Interviewer: The target is a lipid/polyisoprenoid-binding YceI-like domain-containing protein from unclassified Elusimicrobiota.

Target sequence: MKNLISALILCFAAQTAGALEITALSTAAAGGAVKGDFTFGAVTVKSISYENGGVVMPFTENKGKTYTDIKLLSKSLYAKIEACFKNGFKKGGKEPAAPAVKIKSFKPLKSKARVANAELSFDGELLVVAGVMASRKEEGTFWIAFPPDLVFRDKAFKSDVESAVIAAWAKKEKK

Starting binder: QEEYQSWPQAARLARRRLEALLEGELTSPEERREAMAFVEEQLELAEELGRQSPRGRREIRRLRRRFRRYRRRRRR

The predicted pose of the binder on its target:
């Protein structure tokens, strides 16, 4: 009864649900706040800050518009980040597996260049809004614009995510 | 589905978007309407999340006053 999700979940028969773990942290003072680049295994989120006793996720600003393109979906992940700011970071032992990425939605846009936003979850804990971009060189093809504060540490993982998003968009476009 | 965030984040998002409105960076009426709705949404969220924080209540009151002043000017 669950064939498409079976392909995504098939390799997880013995797995726990993934949880993002902080594997590296680099901090700097920035005015009246502390900023940190948090690595969660295969990805880094740059410029998470701590101010007024709260974690503030980075967002993109362009010409007066604000894009909340990296969001936390989990109180547990928020608490891990907060604890690092309050108590410091201790290097863990194991490198985690690459996160499970799920395409939660496509939201079409009226732009010819950025045709949709794709909402992607990483282990159900981090939401990333990526742009589905129309290629200027080759009509009918697409590339993926990730938020500038999201850095992939692994090129193969990045490529797999890009390919999955493009394939899913192409399927949605046909129907 | 359910974003988890702090009151300082909601307040910062509200402040930054309000600053864009005040500085005239949004030239389209549609963009301005969307920005005003965003500011209201983030202030409501910040009020809820920061209800137990005296600093939160003070910061949000300050932002509400700035936003009210902006709205009065636009209605004229």
């Amino acid at each position: 009864m669950k064939n498409l999700i079976s392909a995504l979940i098939l390799c997880f028969a013995a797995q726990t649900a993934g949880a993002l773990e902080i594997t590296a942290l680099s901090t700097a003072a920035a005015g009246g706040a502390v900023k940190g680049d948090f690595t969660f295994g295969a990805v880094t989120v740059k410029s998470i800050s701590y101010e007024n006793g709260g974690v503030v996720m980075p967002f993109t600003e362009n010409k007066g518009k604000t894009y909340t393109d990296i969001k936390l979906l989990s109180k547990s992940l928020y608490a891990k980040i907060e604890a690092c700011f309050k108590n410091g970071f201790k290097k863990g032992g194991k490198e985690p597996a690459a996160p499970a990425v799920k395409i939660k939605s496509f939201k079409p846009l009226k732009s010819k260049a950025r045709v949709a936003n794709a909402e992607l979850s990483f282990d159900g804990e981090l939401l990333v809004v990526a742009g589905v971009m129309a290629s200027r060189k080759e009509e009918g093809t697409f590339w993926i614009a990730f938020p500038p504060d999201l850095v992939f540490r692994d090129k193969a993982f990045k490529s797999d995510v890009e390919s999955a998003v493009i394939a899913a968009w192409a399927k949605k476009e046909k129907k | 589905q359910e974003e988890y965030q702090s009151w300082p984040q909601a307040a910062r998002l509200a402040r930054r978007r309000l600053e864009a409105l005040l500085e005239g960076e949004l030239t389209s009426p549609e963009e301005r309407r969307e920005a005003m709705a965003f500011v209201e949404e983030q202030l409501e969220l910040a009020e809820e999340l920061g209800r137990q924080s005296p600093r939160g209540r003070r910061e949000i009151r300050r932002l509400r006053r700035r936003f009210r002043r902006y709205r009065r000017r636009r209605r004229r």

Designer: All structures and binding effects here are predictions, and none are measurements.

Interviewer: Which direction does predicted binding move with R16Y?

Designer: Downward. Arg16, in the binder's first helix, lies against the target's Phe59 and forms a salt bridge with its Glu61. Tyrosine touches both and also reaches target Thr66, but it is uncharged. The extra contact apparently cannot repay the lost bridge, so Arg16 stays.

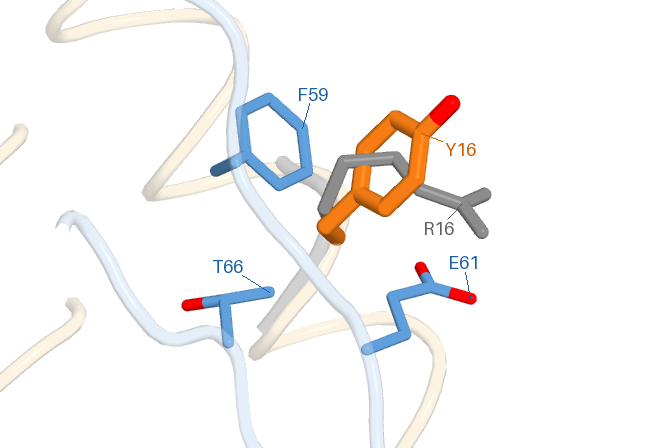
R16Y beside target Phe59, Glu61 and Thr66, with the old side chain gray, the new one orange and the target's residues blue. These views use one predicted model apiece and draw its polar contacts as dashes; the description keeps to bonds found in a majority of the models.

Interviewer: Rate R17Q as positive, negative or null for predicted affinity.

Designer: Positive, most likely. Arg17, next along the helix, hydrogen-bonds to the backbone of target Gly64. Glutamine keeps that bond, adds another to the backbone of target Thr66 and rests against that residue. Its amide can both donate and accept hydrogen bonds, which may suit this stretch of backbone. Binder Glu34 and Phe38 also gain contacts, with target Lys65 and Thr68 respectively. This variant becomes the parent sequence.

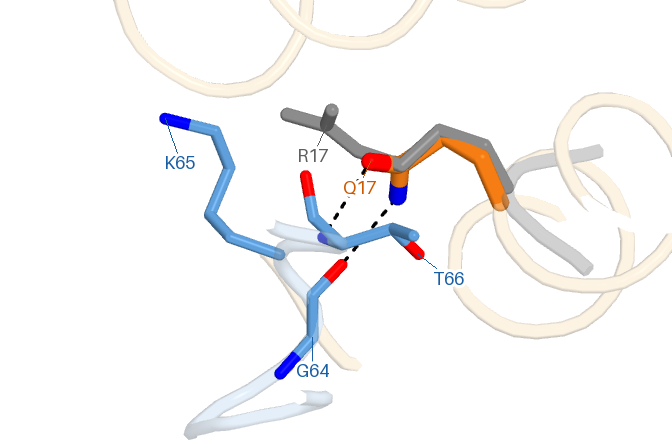
R17Q with target Gly64, Lys65 and Thr66.

Interviewer: Does Q17Y leave the binder's affinity intact?

Designer: No, predicted affinity drops sharply. Tyrosine retains the contacts with target Thr66 but gives up the hydrogen bond to Gly64. The neighboring binder Arg16 also stops packing against target Phe59 and Glu61, suggesting that the bulky ring disturbs the local fit. Gln17 stays.

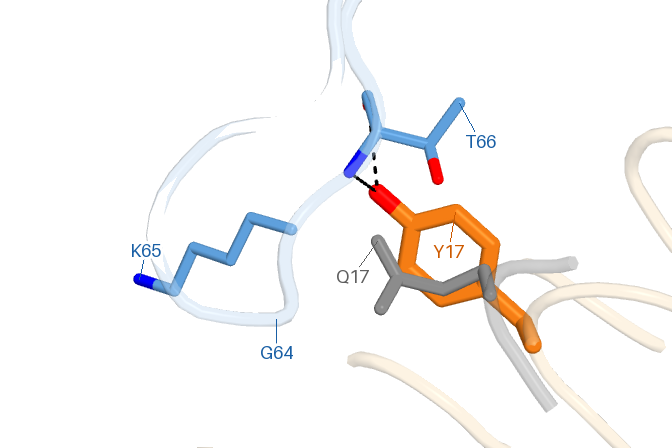
Q17Y with target Gly64, Lys65 and Thr66.

Interviewer: Which way does binding go with Q1M+R12Y+L13N?

Designer: Downward, in the prediction. Binder Gln1 only grazes target Lys104, and methionine finds no lasting contact. In the first helix, Tyr12 still touches target Glu51, Val56 and Phe59 but lacks arginine's salt bridge to Glu51. Leu13 sits against target Phe59 and Thr68, whereas polar asparagine merely brushes Thr68. Binder Ser6 loses its contacts too. Both the missing charge and the missing hydrophobic contact could matter, and none of these mutations is kept.

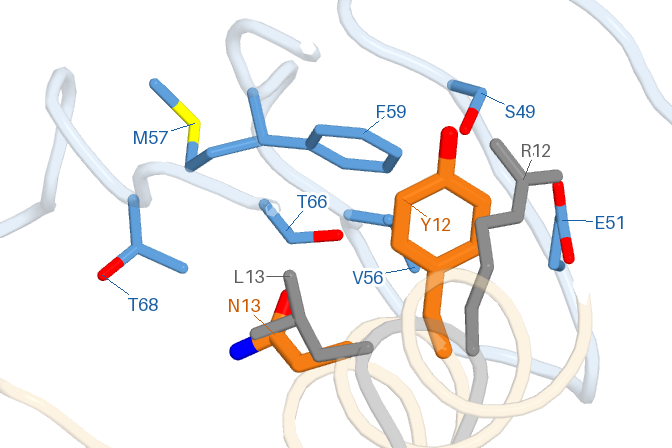
R12Y+L13N with target residues including Glu51, Val56, Phe59 and Thr68.

Interviewer: How would you rate S6R+R12K+E19R?

Designer: Positive for predicted affinity. At position 6, in the binder's opening loop, serine touches target Gly54 and Tyr78 and hydrogen-bonds to the Val55 backbone. Arginine keeps only Tyr78 of these, but reaches Glu82 on the target's helix to form a salt bridge. Lys12 preserves arginine's bridge to target Glu51 and its contacts with Val56 and Phe59. Position 19 has no steady contact before or after. The new bridge is a tempting explanation, but the mutations arrive together, so none can claim the gain. All three enter the parent sequence.

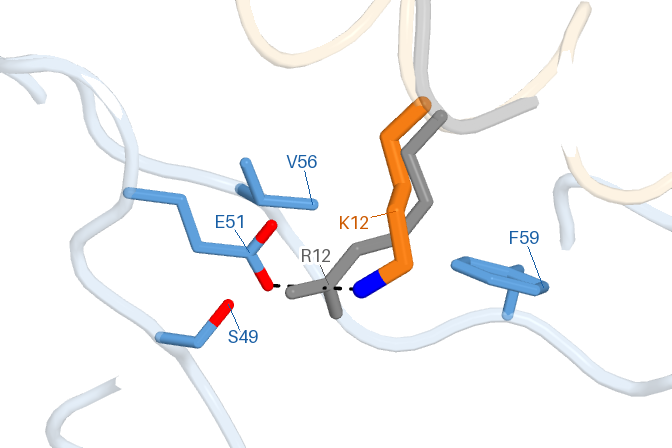
R12K with target Ser49, Glu51, Val56 and Phe59.

Interviewer: Does affinity survive P8K?

Designer: No, it is predicted to fall steeply. Pro8, near the start of the binder's first helix, nestles against target Asn52 and Gly54. With lysine, no reliable bound arrangement emerges, so I cannot describe new contacts. Proline is compact and restricts the backbone, and a long, flexible side chain may sacrifice both fit and shape. Pro8 stays.

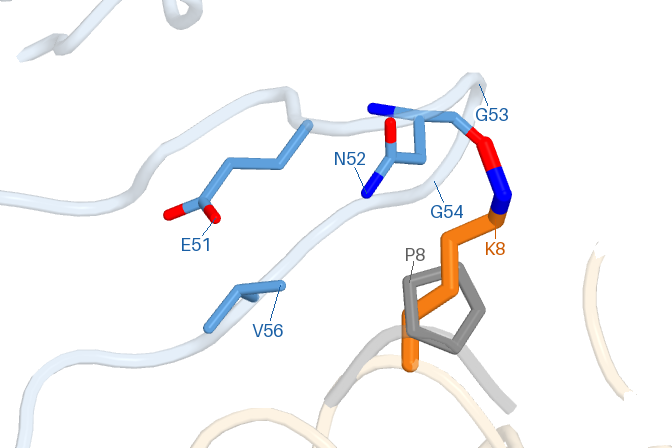
P8K with target residues including Glu51, Asn52 and Gly54.

Interviewer: Where does E31D take predicted binding?

Designer: Nowhere; it stays about flat. Glu31, in the binder's second helix, hardly reaches target Lys65, while aspartate touches it and forms a salt bridge. Binder Glu34 already pairs with that lysine in the parent sequence, so perhaps another acidic partner adds little. The mutation is not adopted.

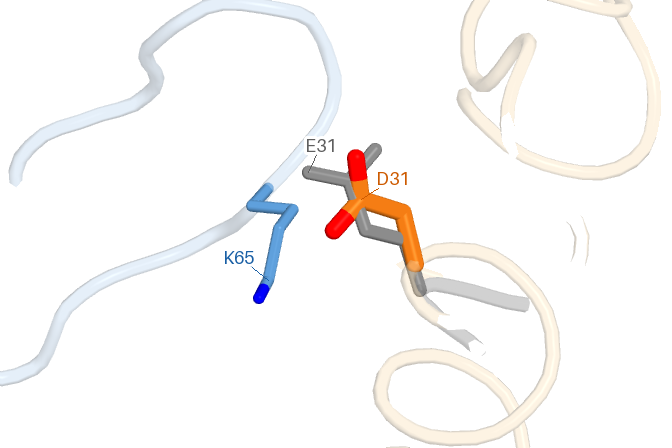
E31D with target Lys65.

Interviewer: Is P8L positive, negative or null?

Designer: Strongly negative, by the prediction. Leucine replaces the proline against target Asn52 and Gly54, and again the binder has no dependable placement. Since an uncharged replacement also fares badly, lysine's charge is unlikely to be the whole story. Proline's small size or rigidity seems to matter, and it stays.

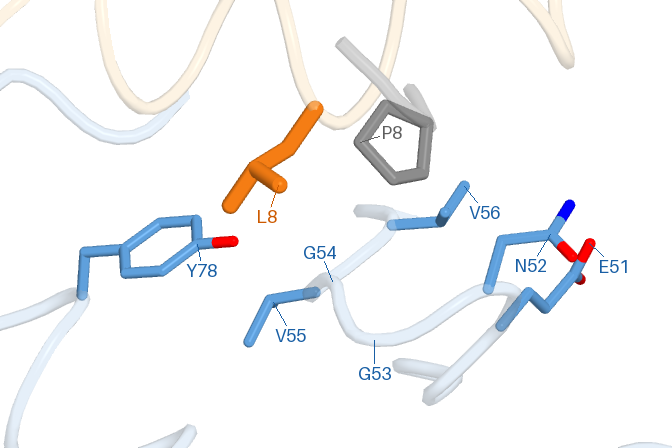
P8L overlaid on the parent's pose, with target residues including Asn52, Gly54 and Val56.

Interviewer: Does R55S leave affinity intact?

Designer: Yes, predicted affinity is essentially intact. Arg55, in the binder's third helix, leans on target Asn52, and the short serine makes no sustained contact. That touch appears dispensable, but removing it gains nothing, so the parent sequence is unchanged.

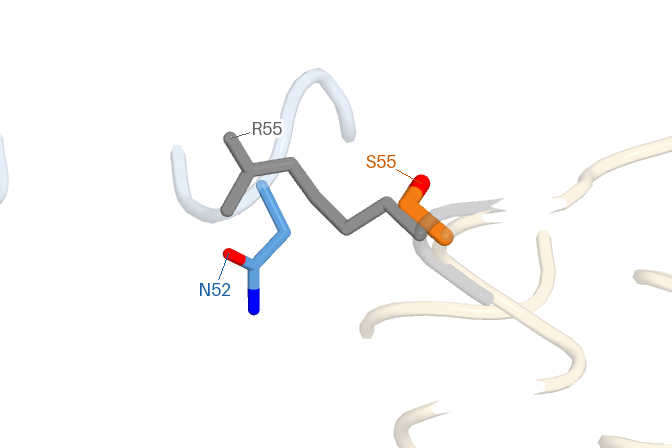
R55S with target Asn52.

Interviewer: Which direction does binding move with Y4T+R6K+P8T?

Designer: Far downward, in the prediction. Binder Tyr4 makes a backbone-to-backbone hydrogen bond with target Leu72 and lies against Ser74, Lys75 and Tyr78. Threonine touches target residues from Leu72 to Lys75 but loses that bond and Tyr78. Lys6 keeps target Tyr78 without bridging to Glu82, and Thr8 keeps target Asn52 but loses Gly54. Binder Trp7 also leaves target Asn52. The whole front of the binder seems to loosen. Losing Pro8 may suffice, given the earlier variants, though the shares cannot be separated. All three are dropped.

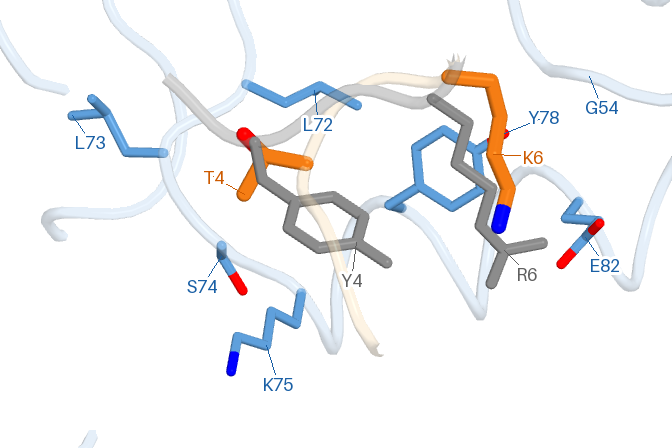
Y4T+R6K with target residues including Leu72, Lys75, Tyr78 and Glu82.

Interviewer: Rate E2I+R6Q+E34D for affinity.

Designer: Null, most likely, with little predicted change. Binder position 2 only skims the target around Leu73 either way. Gln6 keeps target Tyr78 but loses the Glu82 salt bridge, and the shorter Asp34 loses the bridge to target Lys65. Unless the mutations offset one another, neither bridge looks essential, which cautions against crediting Arg6 for the earlier gain. The parent sequence stands.

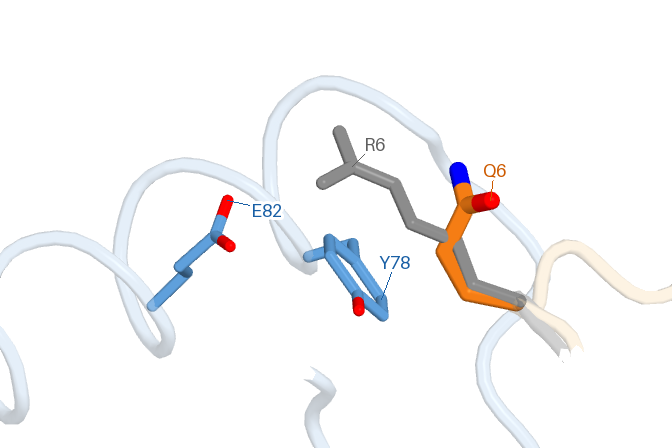
R6Q with target Tyr78 and Glu82.

Interviewer: Does affinity hold with E3L+R6N+Q17E?

Designer: No, the predicted loss is large. Leu3 touches target Lys71, as glutamate does. Asn6 keeps target Tyr78 and trades the Glu82 bridge for a hydrogen bond to the Val55 backbone. Glu17 bonds to both the backbone and side chain of target Thr66 but loses Gly64. A charged carboxylate cannot donate a hydrogen bond as glutamine's amide can. That echoes the Gly64 bond lost with Tyr17, making position 17 a suspect, though it is not isolated here. None is retained.

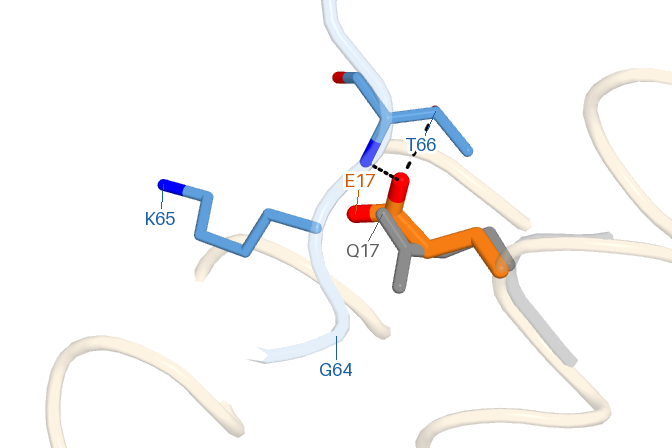
Q17E with target Gly64, Lys65 and Thr66.

Interviewer: And which way with E3L+K12H+A20T?

Designer: Predicted binding moves downward. Leu3 again keeps target Lys71. His12 still touches target Val56 and Phe59, but offers Glu51 a hydrogen bond in place of a salt bridge. Thr20 keeps alanine's contact with target Gly64 and adds a bond to its backbone, while binder Arg16 stops packing against target Glu61. Histidine is mostly neutral, so weaker charge pairing is a plausible cause. The parent sequence carries on unchanged.

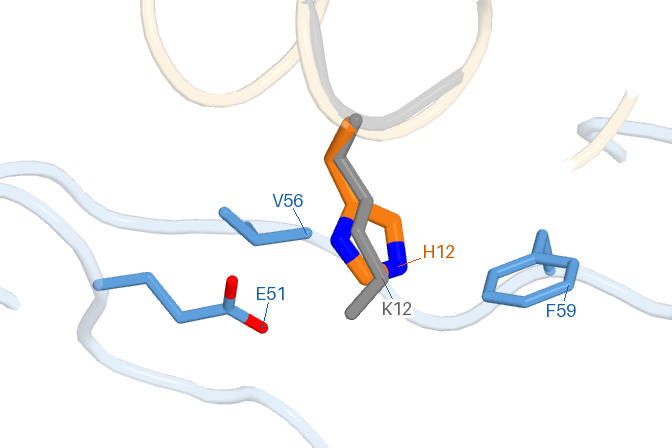
K12H with target Glu51, Val56 and Phe59.

Interviewer: What is the rating for E3S+K12H+L26I?

Designer: Negative, as predicted affinity goes. Ser3 still meets target Lys71, and His12 again replaces the Glu51 salt bridge with a hydrogen bond. In the loop after the binder's first helix, Leu26 touches target Gly64 and Lys65, while isoleucine reaches only Gly64. Binder Arg16 and Gln17 also lose some packing. Every variant with tyrosine or histidine at position 12 fares worse, which suggests a need for positive charge, although each carries other mutations. These are not kept.

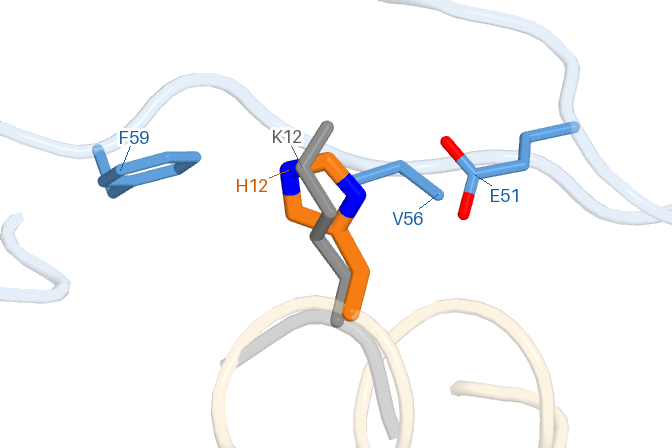
K12H with target Glu51, Val56 and Phe59.

Interviewer: Does Y4F+L13F+A35F leave affinity intact?

Designer: No, predicted affinity plunges, and no trustworthy pose remains. Phe4 removes the hydroxyl from the binder tyrosine beside target Lys75 and Tyr78. Phe13 enlarges the leucine lying on target Phe59 and Thr68. Phe35 puts a ring in the second helix, where alanine scarcely touches target Lys65. Crowding is possible, but without new contacts to inspect, the cause is unresolved. All three are discarded.

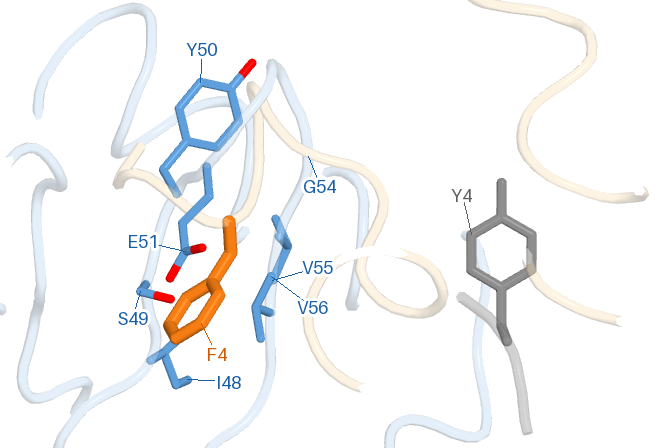
Y4F overlaid on the parent's pose, with target residues including Tyr50, Glu51 and Val55.

Interviewer: Which design comes out best overall?

Designer: The one carrying S6R+R12K+R17Q+E19R. It is predicted to bind far better than the starting design, with a confidently modelled interface.

Final sequence: QEEYQRWPQAAKLARRQLRALLEGELTSPEERREAMAFVEEQLELAEELGRQSPRGRREIRRLRRRFRRYRRRRRR

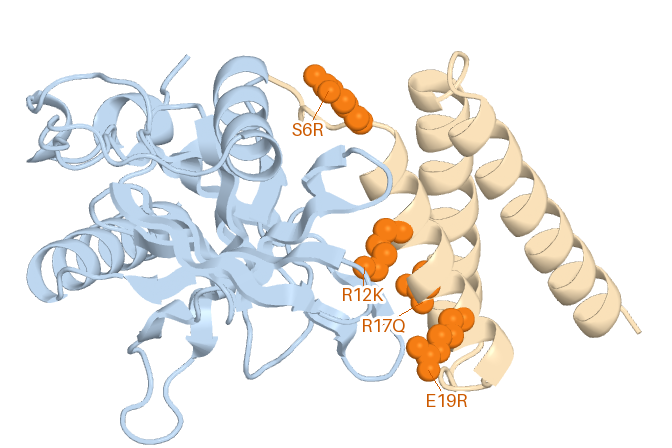
The final complex, with the target pale blue, the binder pale orange and the side chains that differ from the start as orange spheres.

Interviewer: What does this target want from a binder?

Designer: The predictions favor an interface carried by the opening loop and first helix. The clearest preferences, from single mutations, are compact, rigid Pro8 against target Asn52 and Gly54, positively charged Arg16 pairing with target Glu61, and Gln17, whose amide bonds to the target backbone at Gly64 and Thr66.

Combined mutations more tentatively favor lysine or arginine at binder position 12 for target Glu51, a medium-sized hydrophobic Leu13 on target Phe59 and Thr68, and Tyr4 along the target's Leu72 to Tyr78 stretch. Binder positions 31 and 55 look more tolerant, as perhaps do 2, 6 and 34.

The predictions argue against replacing Pro8, putting tyrosine at 16 or 17, and probably giving up the positive charge at 12 or placing an acid at 17. They also caution against chasing every salt bridge, since an extra one to target Lys65 brings no predicted gain.